The target is a GIY-YIG nuclease family protein from a Candidatus Bathyarchaeota archaeon.

Target sequence: MSEQKIWRLKTLKGVYVLVIQLSKNAEIRVGALGKLPLNKGTHLYVGSAQNGLEKRVERHFIREKRRFWHIDYLLENPATRIVTVFYKKAPKTSECVIAEAIGKRGEAVAGFGCSDCRCRSHLFRIDDYAFLRGFMNESQ

Starting minibinder sequence: GRKEVEDLILTFKEVKDELDDDEKKVYRIAFRELKKVKNESKEELKKFGKKLKKLARKMGLSPSGYDNQIHRIVKNAKYFTDEDIDEFIEILQ

The predicted pose of the binder on its target:
């Protein structure tokens, strides 16, 4: 994703989807969630930001950082690469709506990012993410 | 243990400018209450953790952030000094 597109996101509040390639099978430890086995392939992570999408998304591209969110434990693994980012100006309640839409098409990583909410997960393994272009903006 | 508390301080320093106002408020409440309860029984600390997660959810925070951090705070409660807690509260202003 170019710095120019990240810069234009800095004032936007909304939801985003990270498209993540995992180049090999991995087992990650996610704090209180414990050990999670992940199969290689494309994964989608759904998040939101209320204090600027740019800062949140830019931090996701930094591999060497302290771990705060569940997704940080995945992205520290050198087998991961963020391929692209989708985003949308929306209330934070849209986070679960988008996660449910992805869940109809992909395999949920149970409990990731949402242990207490209605949606089953905010991380999914999925073959084809092109449908996101129908309702989200893509930042390359 | 004590290394975990030190890592938490550095972690919160790293992310302070990305936290929403509601996130900062929840964690300020968490550290103010921790000062009172950090030496209580495991059962009382478990209740403390549950109350914090309920507050965080009510404030609209995502479990992806608060679940891990509340777990770390509760697990390491007895290793926090009052000085550590004051530092966290200052970071979260």
């Amino acid at each position: 994703m170019s710095e120019q597109k990240i810069w234009r996101l800095k004032t936007l509040k909304g939801v985003y989807v990270l498209v993540i390639q995992l180049s090999k099978n991995a087992e990650i430890r996610v704090g209180a969630l414990g050990k999670l086995p992940l199969n290689k392939g494309t994964h989608l992570y759904v998040g939101s930001a209320q204090n600027g999408l740019e800062k949140r998304v830019e931090r996701h591209f930094i591999r060497e950082k302290r771990r705060f969110w569940h997704i940080d434990y995945l992205l520290e693994n050198p087998a991961t690469r963020i391929v692209t980012v989708f985003y949308k100006k929306a209330p934070k309640t849209s986070e679960c709506v988008i996660a449910e839409a992805i869940g109809k098409r992909g395999e949920a990583v149970a409990g990731f990012g949402c242990s207490d909410c209605r949606c089953r997960s905010h991380l999914f393994r999925i073959d084809d993410y092109a449908f996101l272009r129908g309702f989200m903006n893509e930042s390359q | 243990g004590r290394k975990e508390v030190e890592d938490l301080i550095l972690t919160f320093k790293e992310v302070k400018d990305e936290l929403d106002d509601d996130e900062k408020k929840v964690y300020r409440i968490a550290f103010r209450e921790l000062k009172k309860v950090k030496n209580e029984s495991k059962e009382e600390l478990k209740k403390f953790g549950k109350k914090l997660k309920k507050l965080a959810r009510k404030m609209g925070l995502s479990p992806s952030g608060y679940d891990n951090q509340i777990h770390r705070i509760v697990k390491n409660a007895k290793y926090f000094t009052d000085e550590d807690i004051d530092e966290f509260i200052e970071i979260l202003q």

Every structure and outcome here is computed, and nothing has been measured.

The starting design is the first reference. In its helix 1, Glu18 forms a salt bridge with target Arg59, and in helix 4, Gln69 hydrogen-bonds to the backbone of target Phe68. What does E18Y/Q69A do?

Result: Predicted binding is greatly reduced, and the variant cannot be placed reliably. Losing either polar interaction could be responsible.

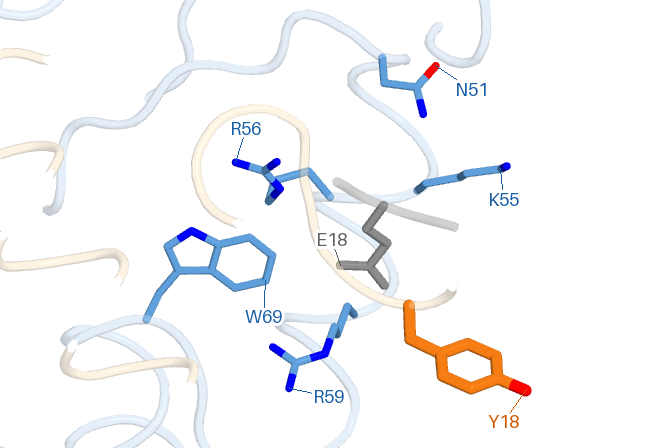
E18Y on the earlier pose near target Lys55, Arg56 and Arg59, with the old side chain gray, the new orange and target residues blue. In every panel, a dashed line is a polar contact in that particular model; the discussion ignores those that don't recur across predictions.

Binder Tyr27, in helix 2, rests against target Phe68. How does Y27M fare?

Result: Predicted binding is about unchanged. Methionine makes no lasting contact, so this aromatic pairing seems dispensable.

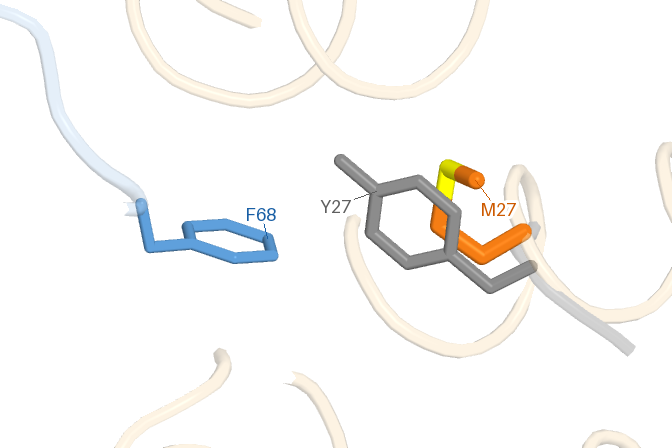
Y27M beside target Phe68.

Binder Arg57, in helix 3, forms a salt bridge with target Asp116. What follows from R57K?

Result: The modelled interface is comparable. Lysine keeps the bridge, suggesting that either positive side chain serves.

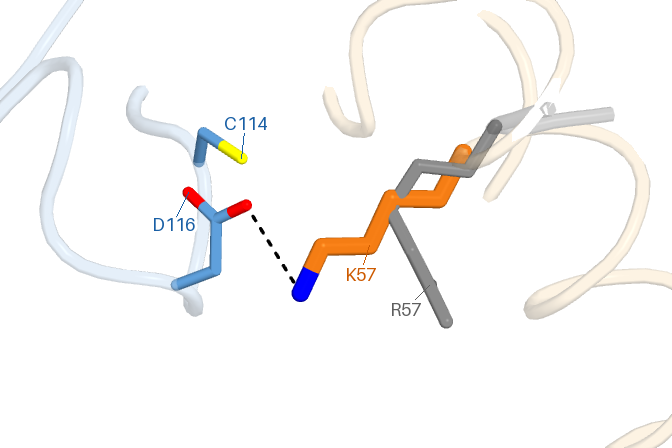
R57K with target Cys114 and Asp116.

Binder Glu23, in helix 2, only grazes target Arg56 and Trp69. What about E23Y?

Result: The modelled interface improves greatly, and this variant becomes the reference. Tyr23 lies against Trp69, and binder Val15, Asp17 and Glu18 gain contacts with the target's basic helix. An aromatic partner probably suits the tryptophan, outweighing lost links to target Asp116 and Tyr73.

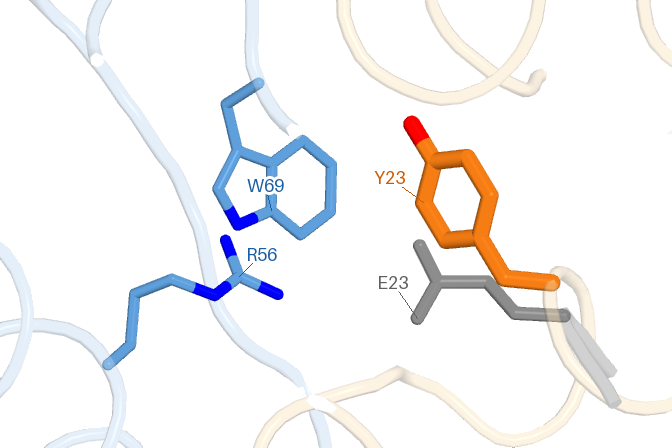
E23Y with target Arg56 and Trp69.

Binder Glu6, in helix 1, makes no lasting contact, while loop residue Ser64 pairs backbones with target His70. How does E6Q/S64K compare?

Result: It is expected to be a stronger binder and becomes the reference. Lys64 keeps the pairing, reaches target Tyr45 and Gly113, bridges to Glu95, and hydrogen-bonds to His122 and the Val46 backbone. Binder Asp67 now hydrogen-bonds to His70. Gln6 stays clear, so filling space at position 64 is the likelier cause, though neither swap is tested alone.

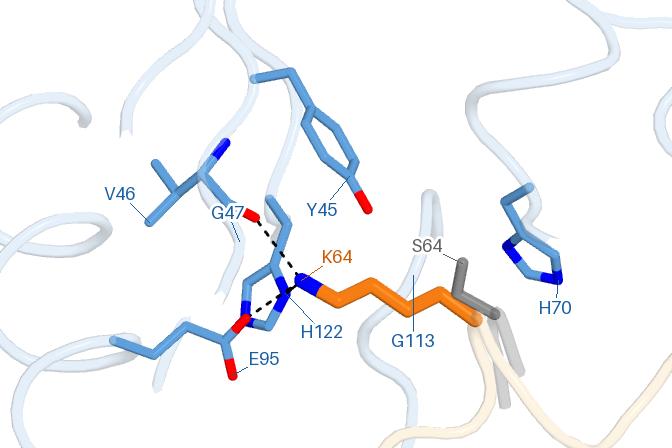
S64K among target Tyr45, His70, Glu95 and His122.

Binder Val26, in helix 2, has no regular partner on the target. Does V26F matter?

Result: Predicted binding hardly changes. The larger ring finds no partner either.

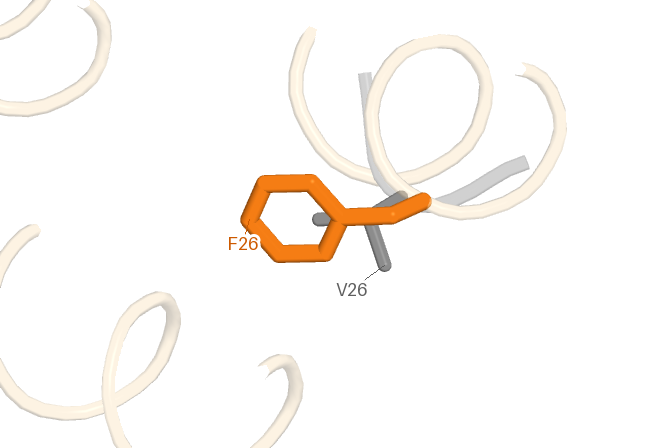
V26F, with no target residue close enough to draw.

Binder Leu10, in helix 1, leans on target Arg66, and Asp21, in helix 2, skims target Asn51. What comes of L10F/D21Y?

Result: The pair is predicted to weaken binding. Phe10 still meets Arg66, Tyr21 contacts nothing consistently, and binder Arg57 loses its salt bridge. The rings seem to add little, but the contacts do not identify the culprit.

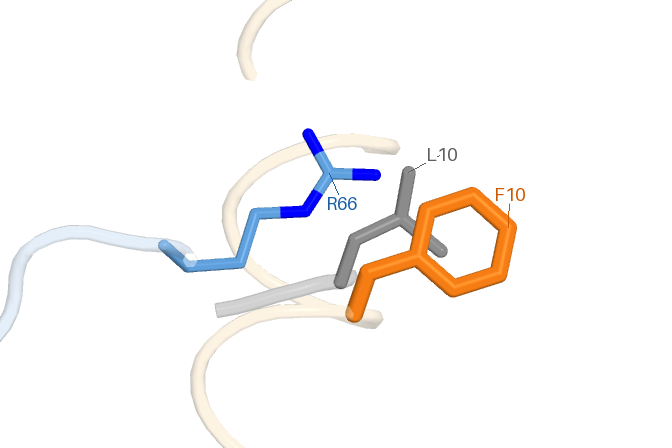
L10F beside target Arg66.

Binder Asp67, in helix 4, hydrogen-bonds to target His70. What happens with D67F?

Result: The variant is much less likely to bind, by the model. Phe67 merely brushes target Ser115, and binder Glu18 and Lys64 lose contacts too. The ring cannot replace the hydrogen bond, and its bulk may shift the binder.

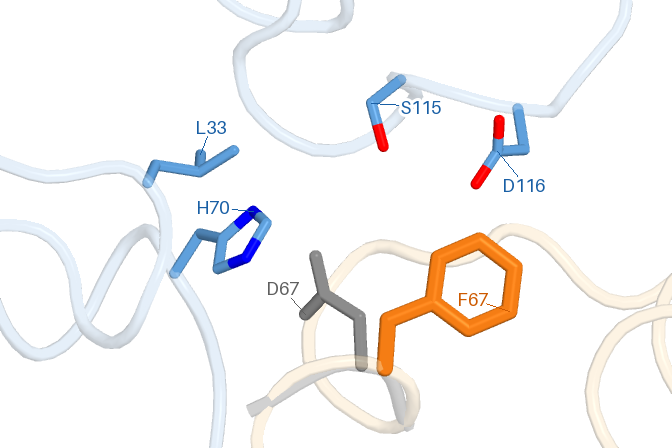
D67F with target Leu33, His70, Ser115 and Asp116.

Binder Glu14, in helix 1, bridges to target Arg59 and hydrogen-bonds to the Arg66 backbone, while Asp67 holds target His70. How does E14R/D67T do?

Result: Predicted binding falls sharply, with no dependable placement. Arg14 may be repelled by its basic neighbours, and threonine may serve His70 poorly; the effects cannot be separated.

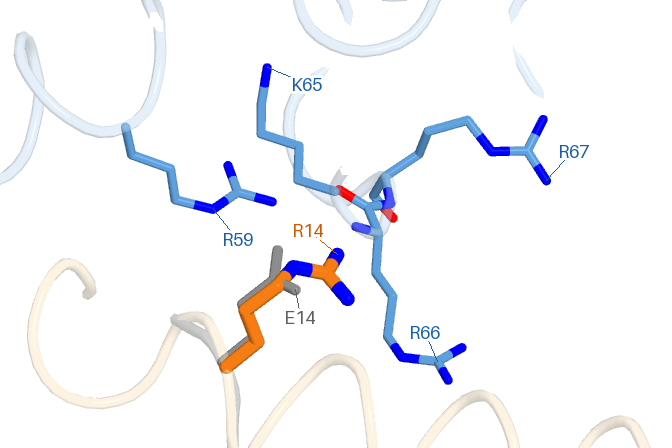
E14R on the earlier pose, near target Arg59, Lys65 and Arg66.

Binder Thr11, in helix 1, touches target Arg66 and Phe68. What if it changes along with Asp67, the partner of target His70, in T11E/D67L?

Result: The modelled interface deteriorates badly. Glu11 keeps only Arg66, Leu67 loses His70, and binder Asp7 no longer bridges to Arg66. Both swaps give up a contact, so either may contribute.

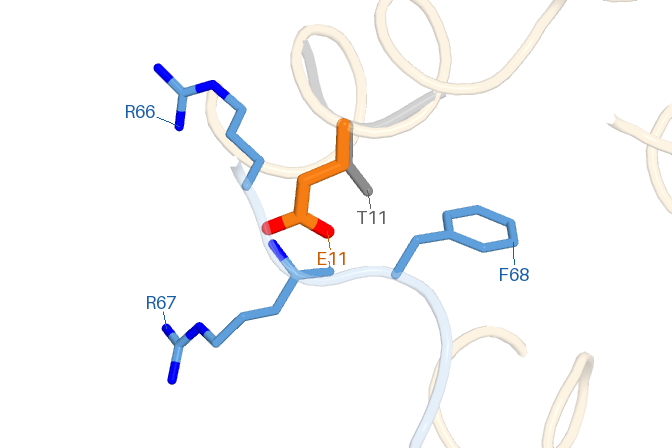
T11E with target Arg66, Arg67 and Phe68.

Binder Glu18 now bridges to target Arg56 and Arg59 and hydrogen-bonds to Trp69, while Lys64 reaches target Tyr45, Glu95 and His122. What does E18K/K64A do?

Result: A far weaker binder is expected. Lys18 loses both bridges and the Trp69 bond, and Ala64 retains only His70. Charge reversal beside arginines and the space left at position 64 are both plausible costs.

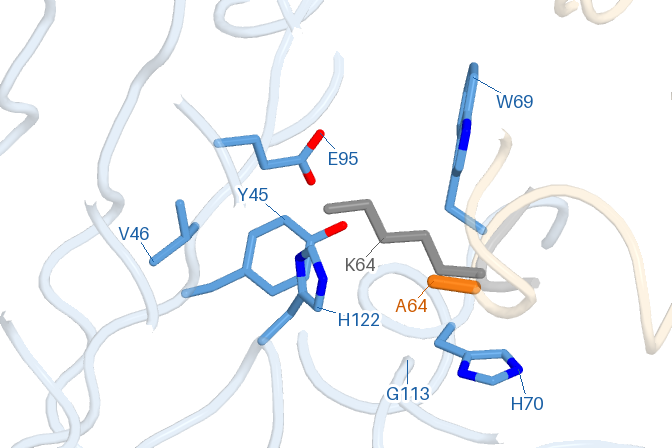
K64A among target Tyr45, His70, Glu95 and His122.

Binder Ile73, in helix 4, does not regularly meet the target. What is the effect of I73M?

Result: Predicted binding stays level. Methionine also remains outside the interface, which probably explains the tolerance.

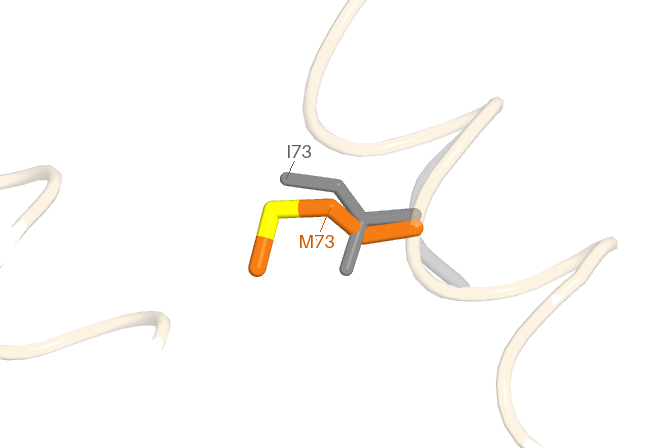
I73M, with no target residue close enough to draw.

Binder Asp17, in helix 1, just reaches target Lys55. How does D17E compare?

Result: By the model, it is about as likely to bind. The longer acid forms a salt bridge with Lys55, but without evident benefit.

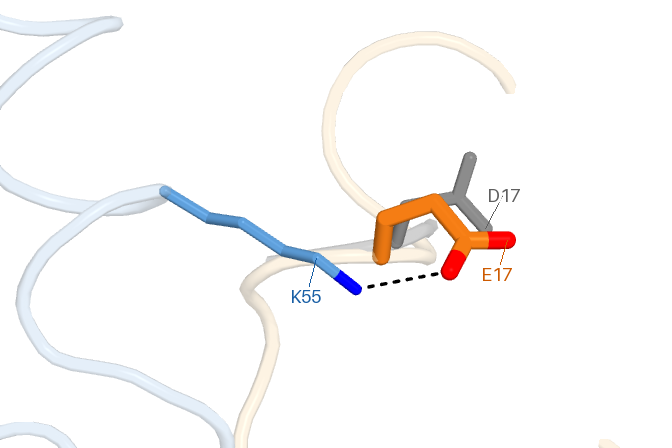
D17E beside target Lys55.

Binder Glu18 pairs with target Arg56 and Arg59, and Asn68, in helix 4, touches target Gly31. What follows from E18W/N68V?

Result: Predicted binding is much reduced. Trp18 lies against target Lys55, Arg59 and Trp69, Val68 meets target Tyr73, and binder Tyr23 loses Trp69. Bulk may be a poor substitute for the salt bridges, though valine could share the blame.

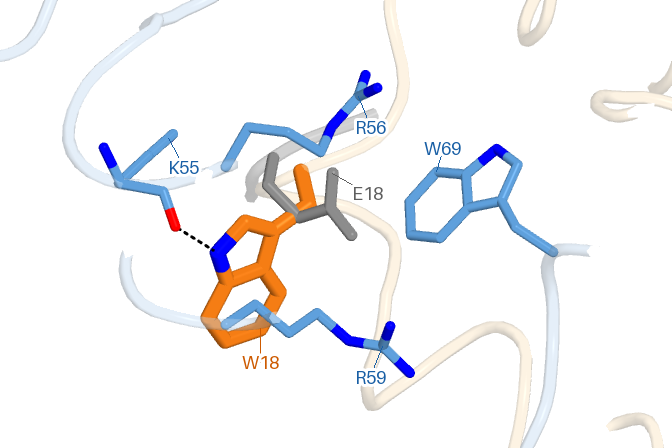
E18W with target Lys55, Arg56, Arg59 and Trp69.

Binder Asp67 still hydrogen-bonds to target His70. What about D67Y?

Result: This swap is predicted to weaken binding. Tyr67 trades His70 for target Ala32 and Leu33. That nonpolar contact may explain why it costs less than phenylalanine, yet aspartate outperforms both.

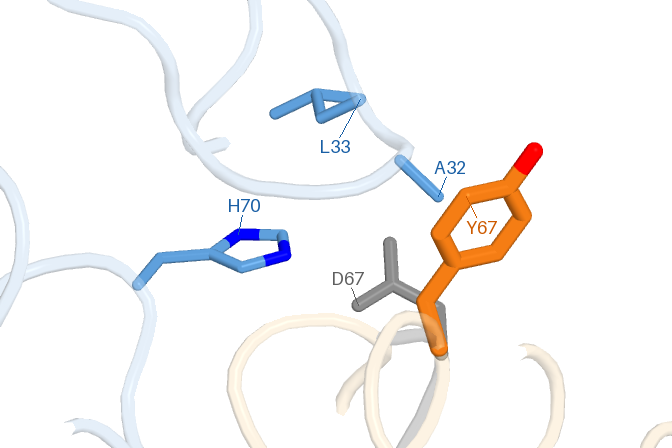
D67Y with target Ala32, Leu33 and His70.

Binder Tyr27 touches target Phe68, and Arg72, in helix 4, grazes target Arg67. How does Y27W/R72Y fare?

Result: The modelled interface deteriorates markedly. Neither new ring holds a contact. Methionine at position 27 gave up Phe68 harmlessly, so tryptophan's bulk or the change at 72 is the likelier cause.

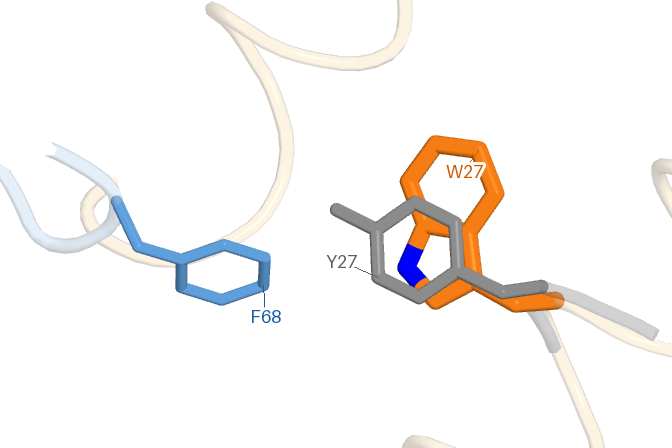
Y27W beside target Phe68.

Binder Lys24, in helix 2, skims target Asn51, and loop residue Gly65 lies near target Phe68 and Trp69. What does K24R/G65R do?

Result: The variant is far less likely to bind, by the model. Arg24 still only skims Asn51. Arg65 reaches target Cys114 and His122, but binder Lys64 loses Tyr45, Val46 and its backbone pairing with His70. Replacing the flexible glycine probably distorts the loop.

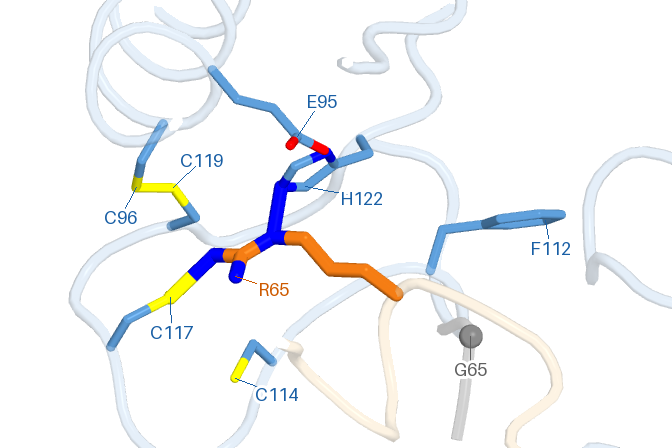
G65R near target Cys114 and His122, with the old binder laid onto the new pose.

Binder Asp17 makes only glancing contact with target Lys55. What happens with D17M?

Result: Predicted binding drops steeply, and no reliable pose emerges. Since glutamate is tolerated, negative charge may matter here, although so slight a contact does not explain the size of the loss.

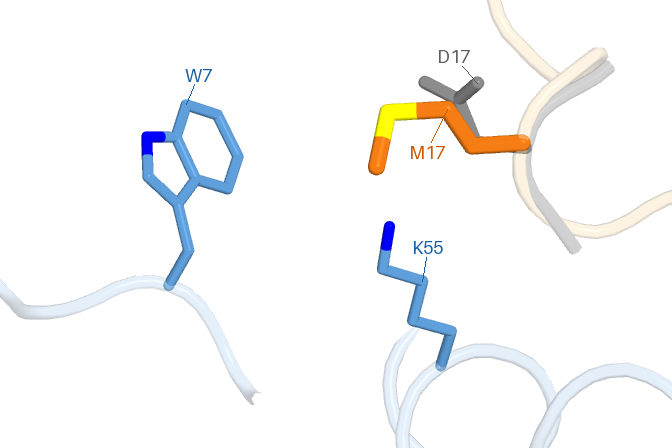
D17M on the earlier pose, near target Trp7 and Lys55.

Binder Lys64 contacts target Tyr45, His70, Glu95 and His122, while His71, in helix 4, touches target Ala32. How does K64I/H71I compare?

Result: Predicted binding is improved, and this variant becomes the reference. Ile64 gives up the salt bridge but keeps the His70 backbone pairing, nestling among target Tyr45, Phe112 and His122. Ile71 covers both Ala32 and Leu33. Nonpolar side chains plausibly suit both sites, but neither swap can be credited alone.

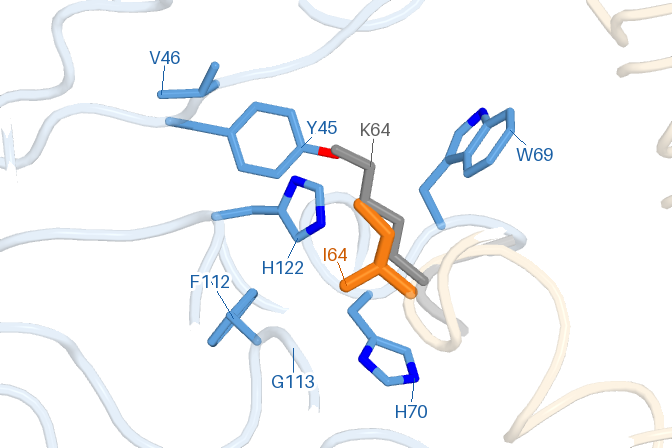
K64I among target Tyr45, His70, Phe112 and His122.

This last variant is the best overall. It carries E6Q/E23Y/S64I/H71I relative to the start and is expected to be a much stronger binder, with a confidently modelled interface.

Final sequence: GRKEVQDLILTFKEVKDELDDDYKKVYRIAFRELKKVKNESKEELKKFGKKLKKLARKMGLSPIGYDNQIIRIVKNAKYFTDEDIDEFIEILQ

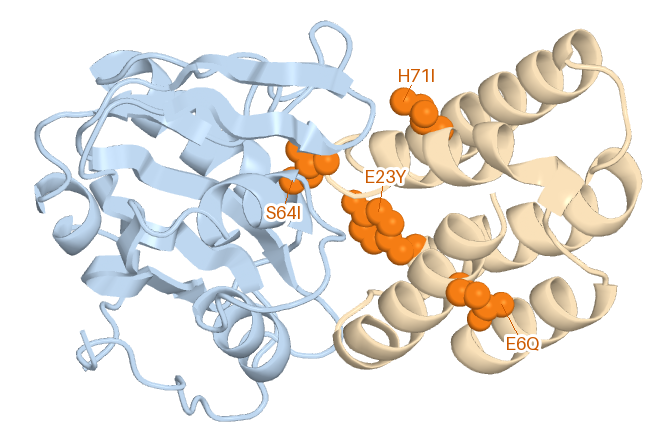
The final complex, with the target pale blue, the binder pale orange and the changed side chains as orange spheres.

The predictions favor acids along binder helix 1, facing the target's basic residues: Glu14 and Glu18 for Arg59 and Arg56, and aspartate or glutamate at 17 near Lys55. Binder Thr11, Phe12, Val15 and Leu19 cover target Phe68, and tyrosine at 23, against target Trp69, gives the clearest gain from one swap.

They also favor a substantial side chain at binder position 64, filling the aromatic site while its backbone pairs with target His70. Isoleucine does best there, together with isoleucine at 71 against target Ala32 and Leu33. Binder position 57 accepts arginine or lysine opposite target Asp116.

Gly65 and Asp67 in the binder are best kept, although Asp67 is not among the final design's contacts. The changes to avoid are methionine at 17, aromatic rings at 67 and, on the evidence of paired swaps only, a large residue at 65 or loss of the acids at 14 and 18.